Designing a nanobody against ribosome-binding factor A

The target was ribosome-binding factor A from Actinomycetota, a bacterial protein that helps the small ribosomal subunit mature. The site comprised a helix face, a neighboring strand and nearby loops.

Target sequence: METARTRKVGELIKEEISEIIQKEIKDPRIGFVTITGVDVTPGLRFAHVFISVLGNKKQKESTLKGLQSSSGFLRKELSKRIRLKYFPELKFEFDPSIEAGRRIDKIIRKLHKHEEKRDKKTK

Starting nanobody: EVQLVESGGGLVQPGGSLRLSCAASDYTGIIDNMGWYRQAPGKGREFVAAINLKGKTLYADSVKGRFTISRDNSKNTVYLQMNSLRAEDTAVYYCAAQRGLLRPFYYWGQGTQVTVSS

Computed backbone of the complex, before any changes:
Amino acid sequence: METARTRKVGELIKEEISEIIQKEIKDPRIGFVTITGVDVTPGLRFAHVFISVLGNKKQKESTLKGLQSSSGFLRKELSKRIRLKYFPELKFEFDPSIEAGRRIDKIIRKLHKHEEKRDKKTK
Amino acid sequence: EVQLVESGGGLVQPGGSLRLSCAASDYTGIIDNMGWYRQAPGKGREFVAAINLKGKTLYADSVKGRFTISRDNSKNTVYLQMNSLRAEDTAVYYCAAQRGLLRPFYYWGQGTQVTVSS
Repeated sequence: METARTRKVGELIKEEISEIIQKEIKDPRIGFVTITGVDVTPGLRFAHVFISVLGNKKQKESTLKGLQSSSGFLRKELSKRIRLKYFPELKFEFDPSIEAGRRIDKIIRKLHKHEEKRDKKTK
Repeated sequence: EVQLVESGGGLVQPGGSLRLSCAASDYTGIIDNMGWYRQAPGKGREFVAAINLKGKTLYADSVKGRFTISRDNSKNTVYLQMNSLRAEDTAVYYCAAQRGLLRPFYYWGQGTQVTVSS
């Protein structure tokens, strides 16, 4: 029951935080980010927001710092949209998986593979 | 859905300039991030430049100082001004777009050829 609740809260945060970052955050350090997941701890103490950032190491760290420095504002805006008795603190972390580069390459490979299938199969 | 159409490619001499355009047609919403990738013959796809809705830009080191990305949000259009072109810039250039922050660049154009040759 607590696991289902923390999962639901995490999904709501993931959906809403994307919109708030796009519309409300003015920090110039925030670059090209993808929100890849949100894990909420038991008791709703913390929400771990996993991100993937396009760019070099410096640009990735600049984005993380911008998001973390905005965490209080983001928490406040999220609490207006997701009503909880106690809203978790936000912790931004890099997603350890290889996100932007591999996903883009995968999409491109799919496009080329679709064309190759047409040429190579009986169709 | 987001459909991207590139234009502006062509043949140019080293040191020359080209301006690529990419319009997102058949779409009424906001496109958060737009960018350019390129693929030279026999090589993998490489990042060139990106721009977000707020005008923040990102460039690959190989093009920094020579290429400038810009966008017109009222037309959902992104541009790539390519100056001081070199032979190694020869590639098919692809426009890419990201809607929302929950998926990376998902929408792609058909590509436009840029050839730098003396």

Residues are numbered sequentially along each chain, not by an antibody scheme. At the start, the binder's CDR3 lay against target Lys14, Ser18, Ile21 and Gln22 in the helix and Thr34 and Ile35 in the strand, while CDR1 and CDR2 gathered around target Phe32. Every structure and change in binding described here was computed, not measured.

Design 1 introduced Q98R/L101I into CDR3. Binder Gln98 had hydrogen-bonded to target Thr34, while Leu101 had rested on Ser18, Ile21 and Gln22, its backbone bonding to Ser18 and Ile35. Predicted affinity fell sharply. The model could not place this variant reliably, so no contacts explained the loss.

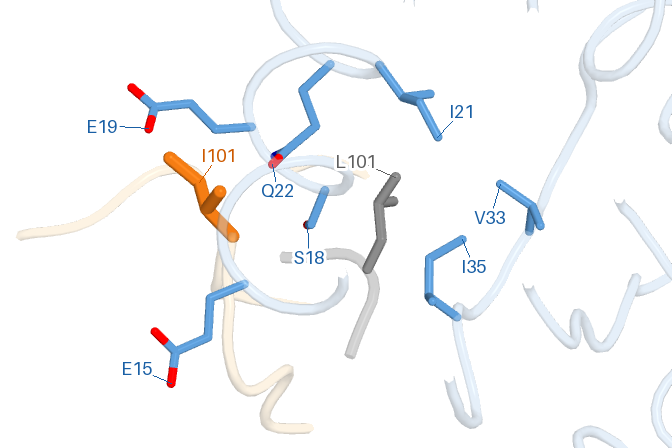
L101I laid onto the earlier pose, with the old side chain gray, the new one orange and target residues, including Ser18, Ile21 and Ile35, blue. Throughout, dashed lines are the polar contacts of just the one model drawn; the text counts only contacts that most of the models share.

Design 2, also made from the start, carried D32E/F105V. Binder Asp32 had hydrogen-bonded to target Gln22, and Phe105 had grazed Leu54. The pair was predicted to destabilize the complex greatly, and no dependable pose emerged. A longer acid may have spoiled the hydrogen bond, or CDR3 may have needed the ring for support.

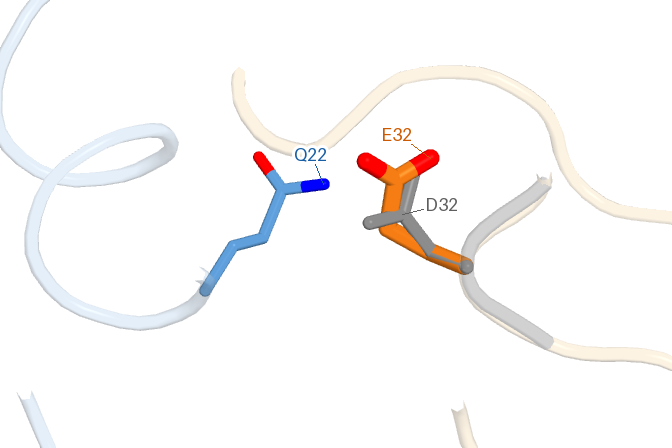
D32E overlaid on the earlier pose beside target Gln22.

Design 3 made the substitution Y106N at a CDR3 position with no lasting target contact. Predicted binding was improved, and this became the current lead. Asn106 made no stable contact either, and binder Leu58 lost touch with target Gly55. The contacts did not explain the gain, though an effect on loop shape was possible.

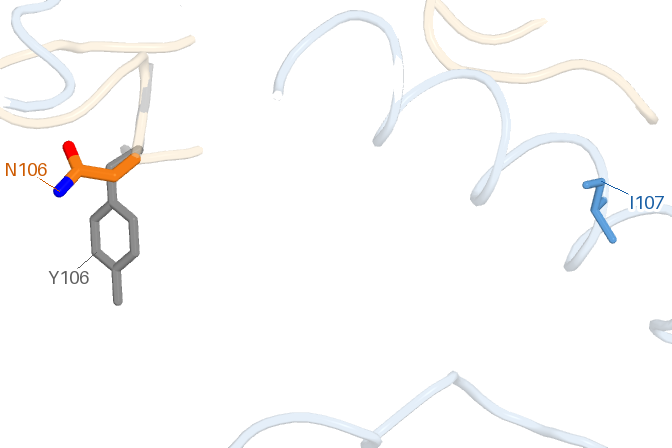
Y106N shown with target Ile107.

Design 4 added L58Y/R103I. Binder Leu58 had lain against target Phe32, Leu54 and Gln59, and Arg103 had only brushed Thr34. Predicted binding was essentially unchanged, so the lead stayed. Tyr58 kept those partners and reached Gly55, Ile103 remained marginal, and binder Leu101 drew away from Gln22. Position 58 apparently had room for a ring.

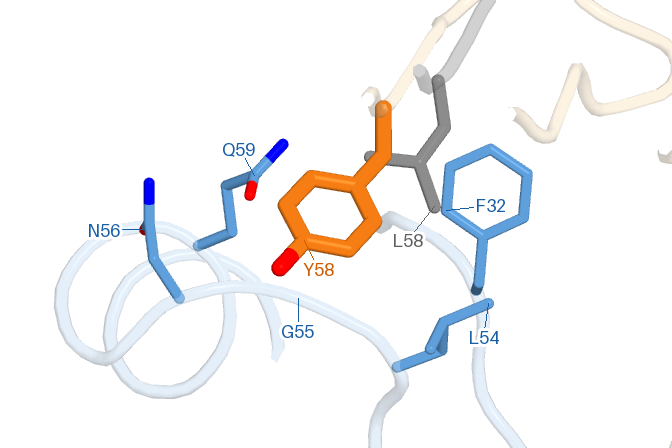
L58Y among target Phe32, Leu54, Gly55 and Gln59.

Design 5 tested N52Y in CDR2, where the asparagine had sat against target Phe32. By the model, this variant was far less likely to bind. It had no reliable placement, perhaps because tyrosine was too bulky for the space beside the target's ring.

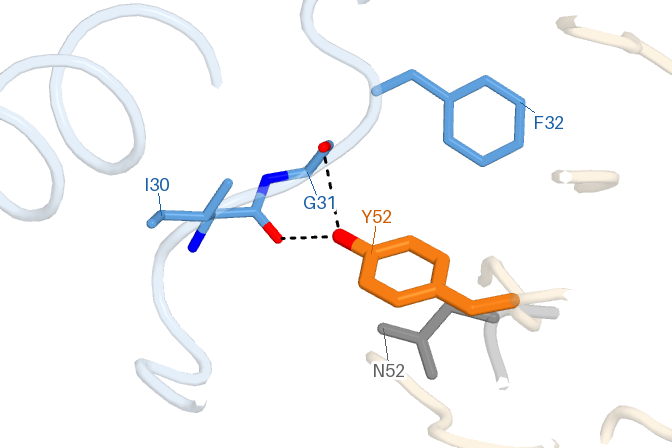
N52Y near target Ile30, Gly31 and Phe32.

Design 6 applied Q98R/L101I to the lead carrying Asn106, replacing the glutamine bonded to target Thr34 and the leucine lying on the helix. Predicted affinity rose, and both substitutions were carried forward. Arg98 hydrogen-bonded to Thr34 and the Val33 backbone. Ile101 lost the bond to Ser18 but kept the helix packing and the backbone bond with Ile35, and it now also packed against Val33 and Ile35. Arginine's reach and isoleucine's branched shape plausibly engaged the strand more fully. Since the same pair had fared badly in design 1, its benefit seemed to depend on the rest of CDR3.

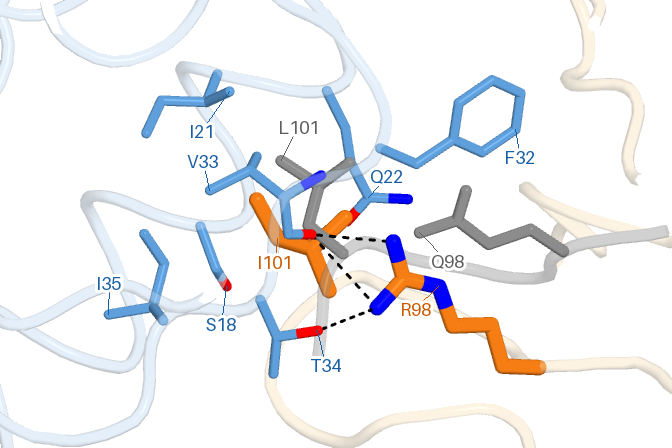
Q98R/L101I with target Ser18, Ile21, Gln22, Val33, Thr34 and Ile35.

Design 7 combined N52R/G100L. Binder Asn52 had leaned on target Phe32, and Gly100 had just reached Gln22. Predicted binding was greatly reduced, with no trustworthy pose. Arginine may have crowded Phe32, or CDR3 may have needed glycine's flexibility.

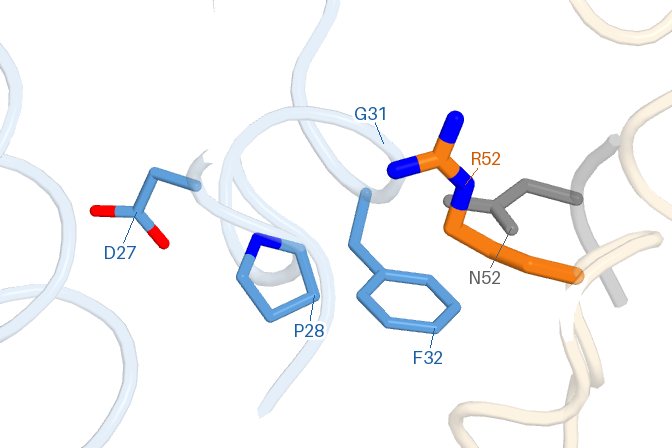
N52R near target Asp27, Pro28, Gly31 and Phe32.

Design 8 changed only that neighbor of target Phe32, through N52M. Predicted affinity was much lower, and the model again settled on no clear arrangement. Methionine usually suits aromatic partners, so this suggested a need for a short, polar side chain here.

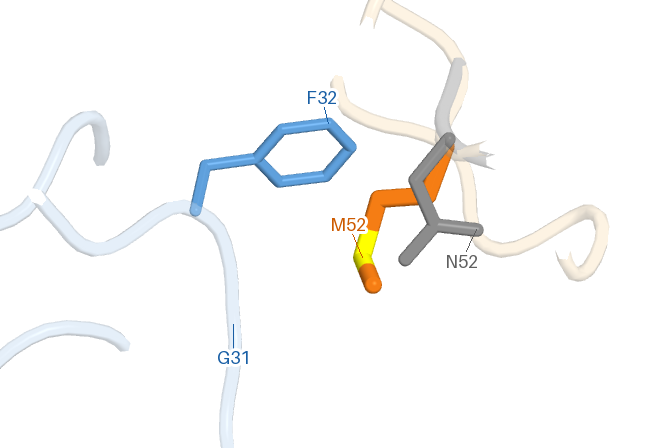
N52M superimposed on the earlier pose by target Gly31 and Phe32.

Design 9 brought in N33D/I51V. Binder Asn33 had packed against target Phe32, which Ile51 had scarcely met. The pair was predicted to stabilize the complex and gave the new current lead. Asp33 and Val51 met Phe32 much as before, while binder Lys56 lost a contact with it acquired in design 6. The contacts offered no clear reason for the gain.

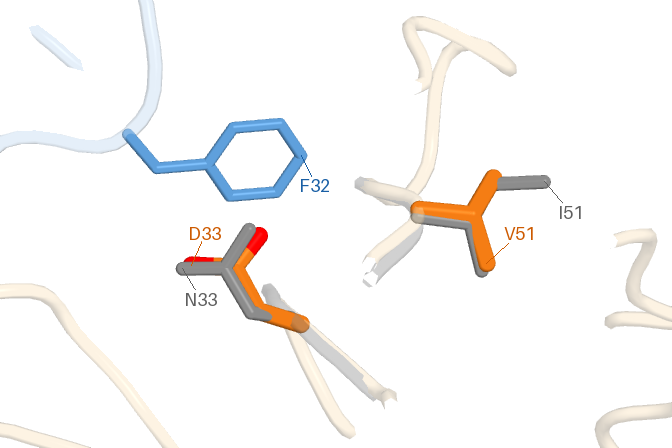
N33D/I51V beside target Phe32.

Design 10 applied V51I, restoring isoleucine where valine had skimmed target Phe32. Predicted affinity held about level, and the lead kept Val51. Ile51 was equally peripheral, which pointed to Asp33 as the likely source of the preceding gain.

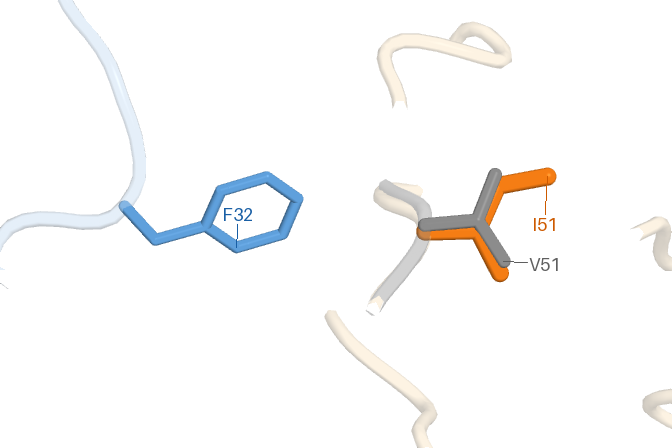
V51I next to target Phe32.

Design 11 tried R103T, at the arginine in faint contact with target Thr34. The model predicted little change in binding, and the substitution was not retained. Thr103 made the same faint contact, suggesting that the positive charge mattered little.

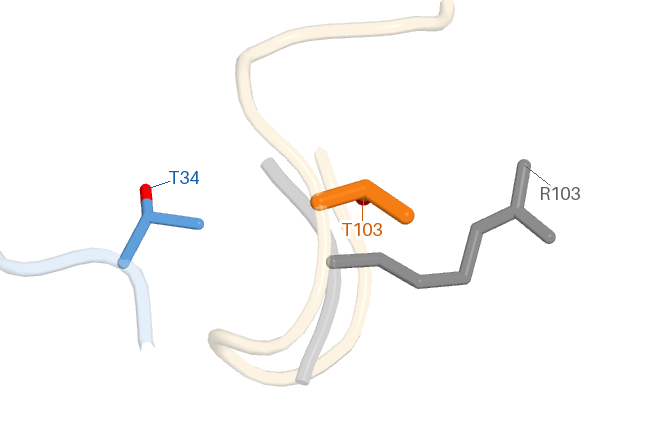
R103T beside target Thr34.

Design 12 carried the reversions R98Q/I101L. Binder Arg98 had bonded to target Val33 and Thr34, and Ile101 had bridged helix and strand. Predicted affinity dropped steeply. In a shifted pose, Gln98 held the Val33 backbone but not Thr34. Leu101 regained its bond to Ser18 yet no longer packed against Gln22, Val33 or Ile35. This supported the value of the lead's pair without separating their contributions.

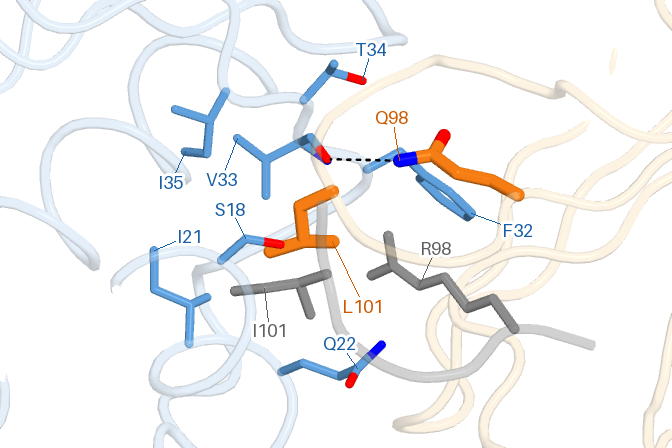
R98Q/I101L with target Ser18, Ile21, Gln22, Val33, Thr34 and Ile35.

Design 13 introduced G29I/R103T. Binder Gly29 in CDR1 had lacked a consistent target partner, and Arg103 had lain at the edge of Thr34. Predicted binding was about the same, leaving the lead in place. Neither new residue engaged further, although binder Lys54 gained a hydrogen bond to the Gln22 backbone. Both substituted positions appeared to lie outside the core interface.

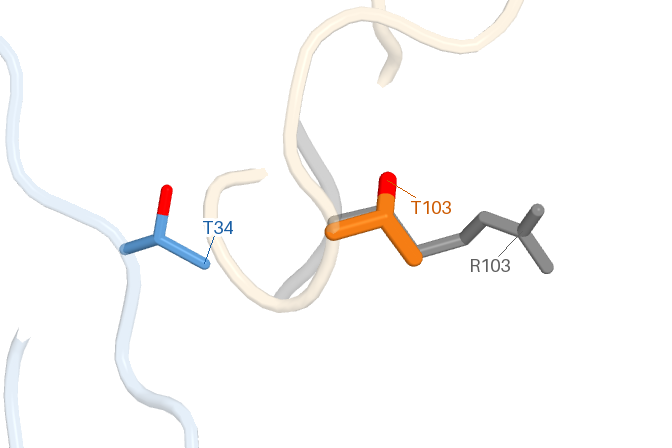
R103T shown with target Thr34.

Design 14 joined V51I/R103T, at positions lightly touching target Phe32 and Thr34, respectively. Predicted affinity hardly moved, and the lead stood. Both contacts stayed slight, consistent with each substitution's neutrality alone.

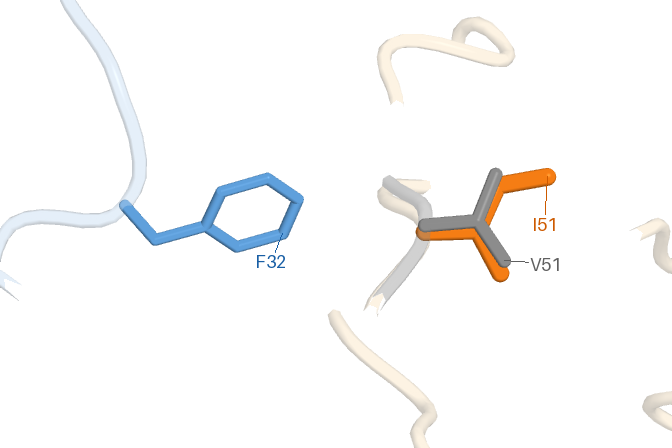
V51I shown with target Phe32.

Design 15 tested K54W/I101S. Binder Lys54 had sat near the like-charged target Lys26, and Ile101 had nestled against Ile21, Val33 and their neighbors. The substitutions were predicted to destabilize the complex severely. The binder shifted, Trp54 found no lasting partner, and Ser101 touched only Gln22, while binder Leu102 moved onto Ile21 and Val33. Serine was probably too small and polar for that patch, though tryptophan may have shared the blame.

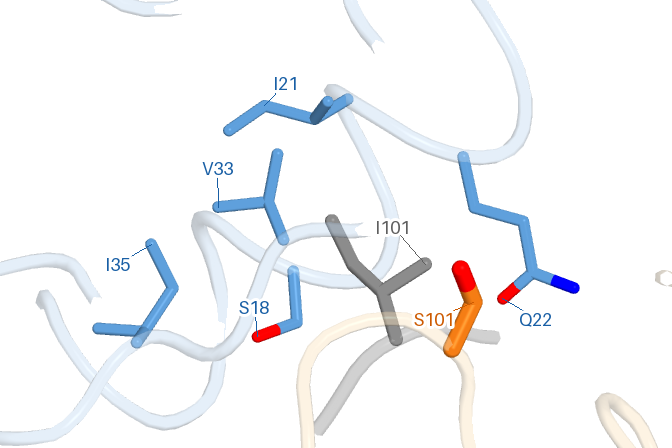
I101S among target Ser18, Ile21, Gln22, Val33 and Ile35.

Design 16 made R98Y/I101V, replacing the arginine bonded to the target strand and the isoleucine packed between strand and helix. The model rated it much less likely to bind and gave no convincing pose. Tyrosine may have been unable to reproduce arginine's hydrogen bonds, and valine may have left the patch underfilled.

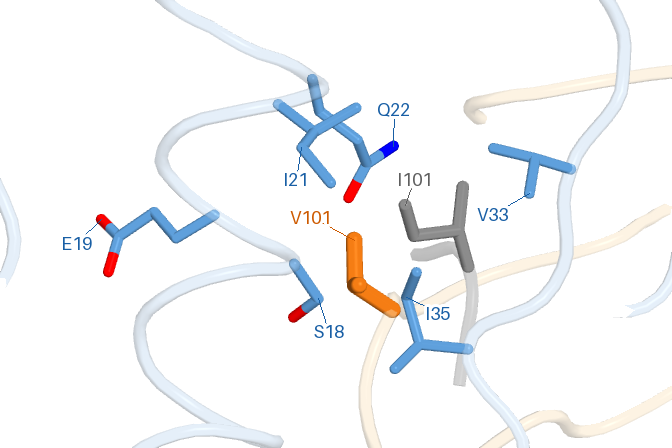
I101V laid onto the earlier pose near target Ser18, Ile21, Val33 and Ile35.

Design 17 carried V51W/I101Y. Binder Val51 had grazed target Phe32, and Ile101 had spanned the patch from Ser18 to Ile35. Predicted binding was strongly reduced. Trp51 stayed peripheral, while Tyr101 touched only Ile21 and Gln22 and lost the backbone bond with Ile35. In the altered pose, binder Asp32 lost its bond to Gln22 and Asp33 left Phe32. Either large ring might have pushed the binder out of register.

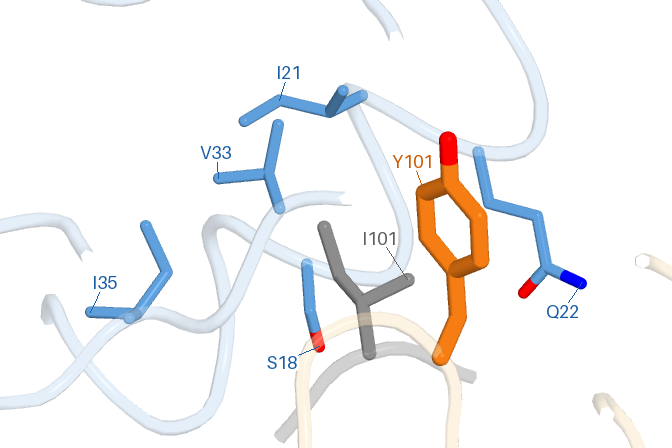
I101Y among target Ser18, Ile21, Gln22, Val33 and Ile35.

The best overall was design 9, carrying N33D/I51V/Q98R/L101I/Y106N. Its predicted affinity was far higher than that of the start, and its interface was modelled with confidence.

Final nanobody: EVQLVESGGGLVQPGGSLRLSCAASDYTGIIDDMGWYRQAPGKGREFVAAVNLKGKTLYADSVKGRFTISRDNSKNTVYLQMNSLRAEDTAVYYCAARRGILRPFNYWGQGTQVTVSS

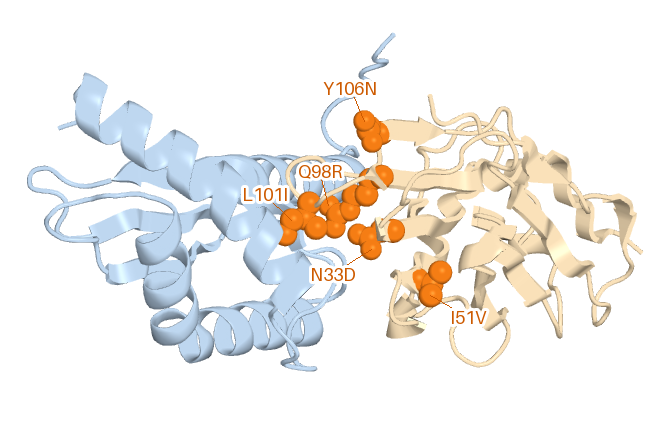
The whole final complex, with the target pale blue, the binder pale orange and side chains that differ from the start as orange spheres.

For this target, the predictions favored a CDR3 that gripped helix and strand together. With Asn106 present, that meant the long hydrogen-bond donor Arg98 reaching target Val33 and Thr34, and the medium-sized, hydrophobic Ile101 covering Ile21, Val33 and Ile35 while pairing with the Ile35 backbone. Around target Phe32, they favored the short, polar binder residues Asp33 and Asn52, with leucine or tyrosine at 58. Binder Asp32 bonded to Gln22, Lys56 bonded to the Pro28 backbone, and the nonpolar Phe47 and Leu102 covered Leu54 and the helix, respectively.

Binder positions 29, 51 and 103 tolerated some variation without predicted gain. The predictions argued against larger side chains at 52 and against disturbing the Arg98 and Ile101 pair. Smaller or aromatic residues at 101 appeared only in designs that fared badly, although each came with a second substitution.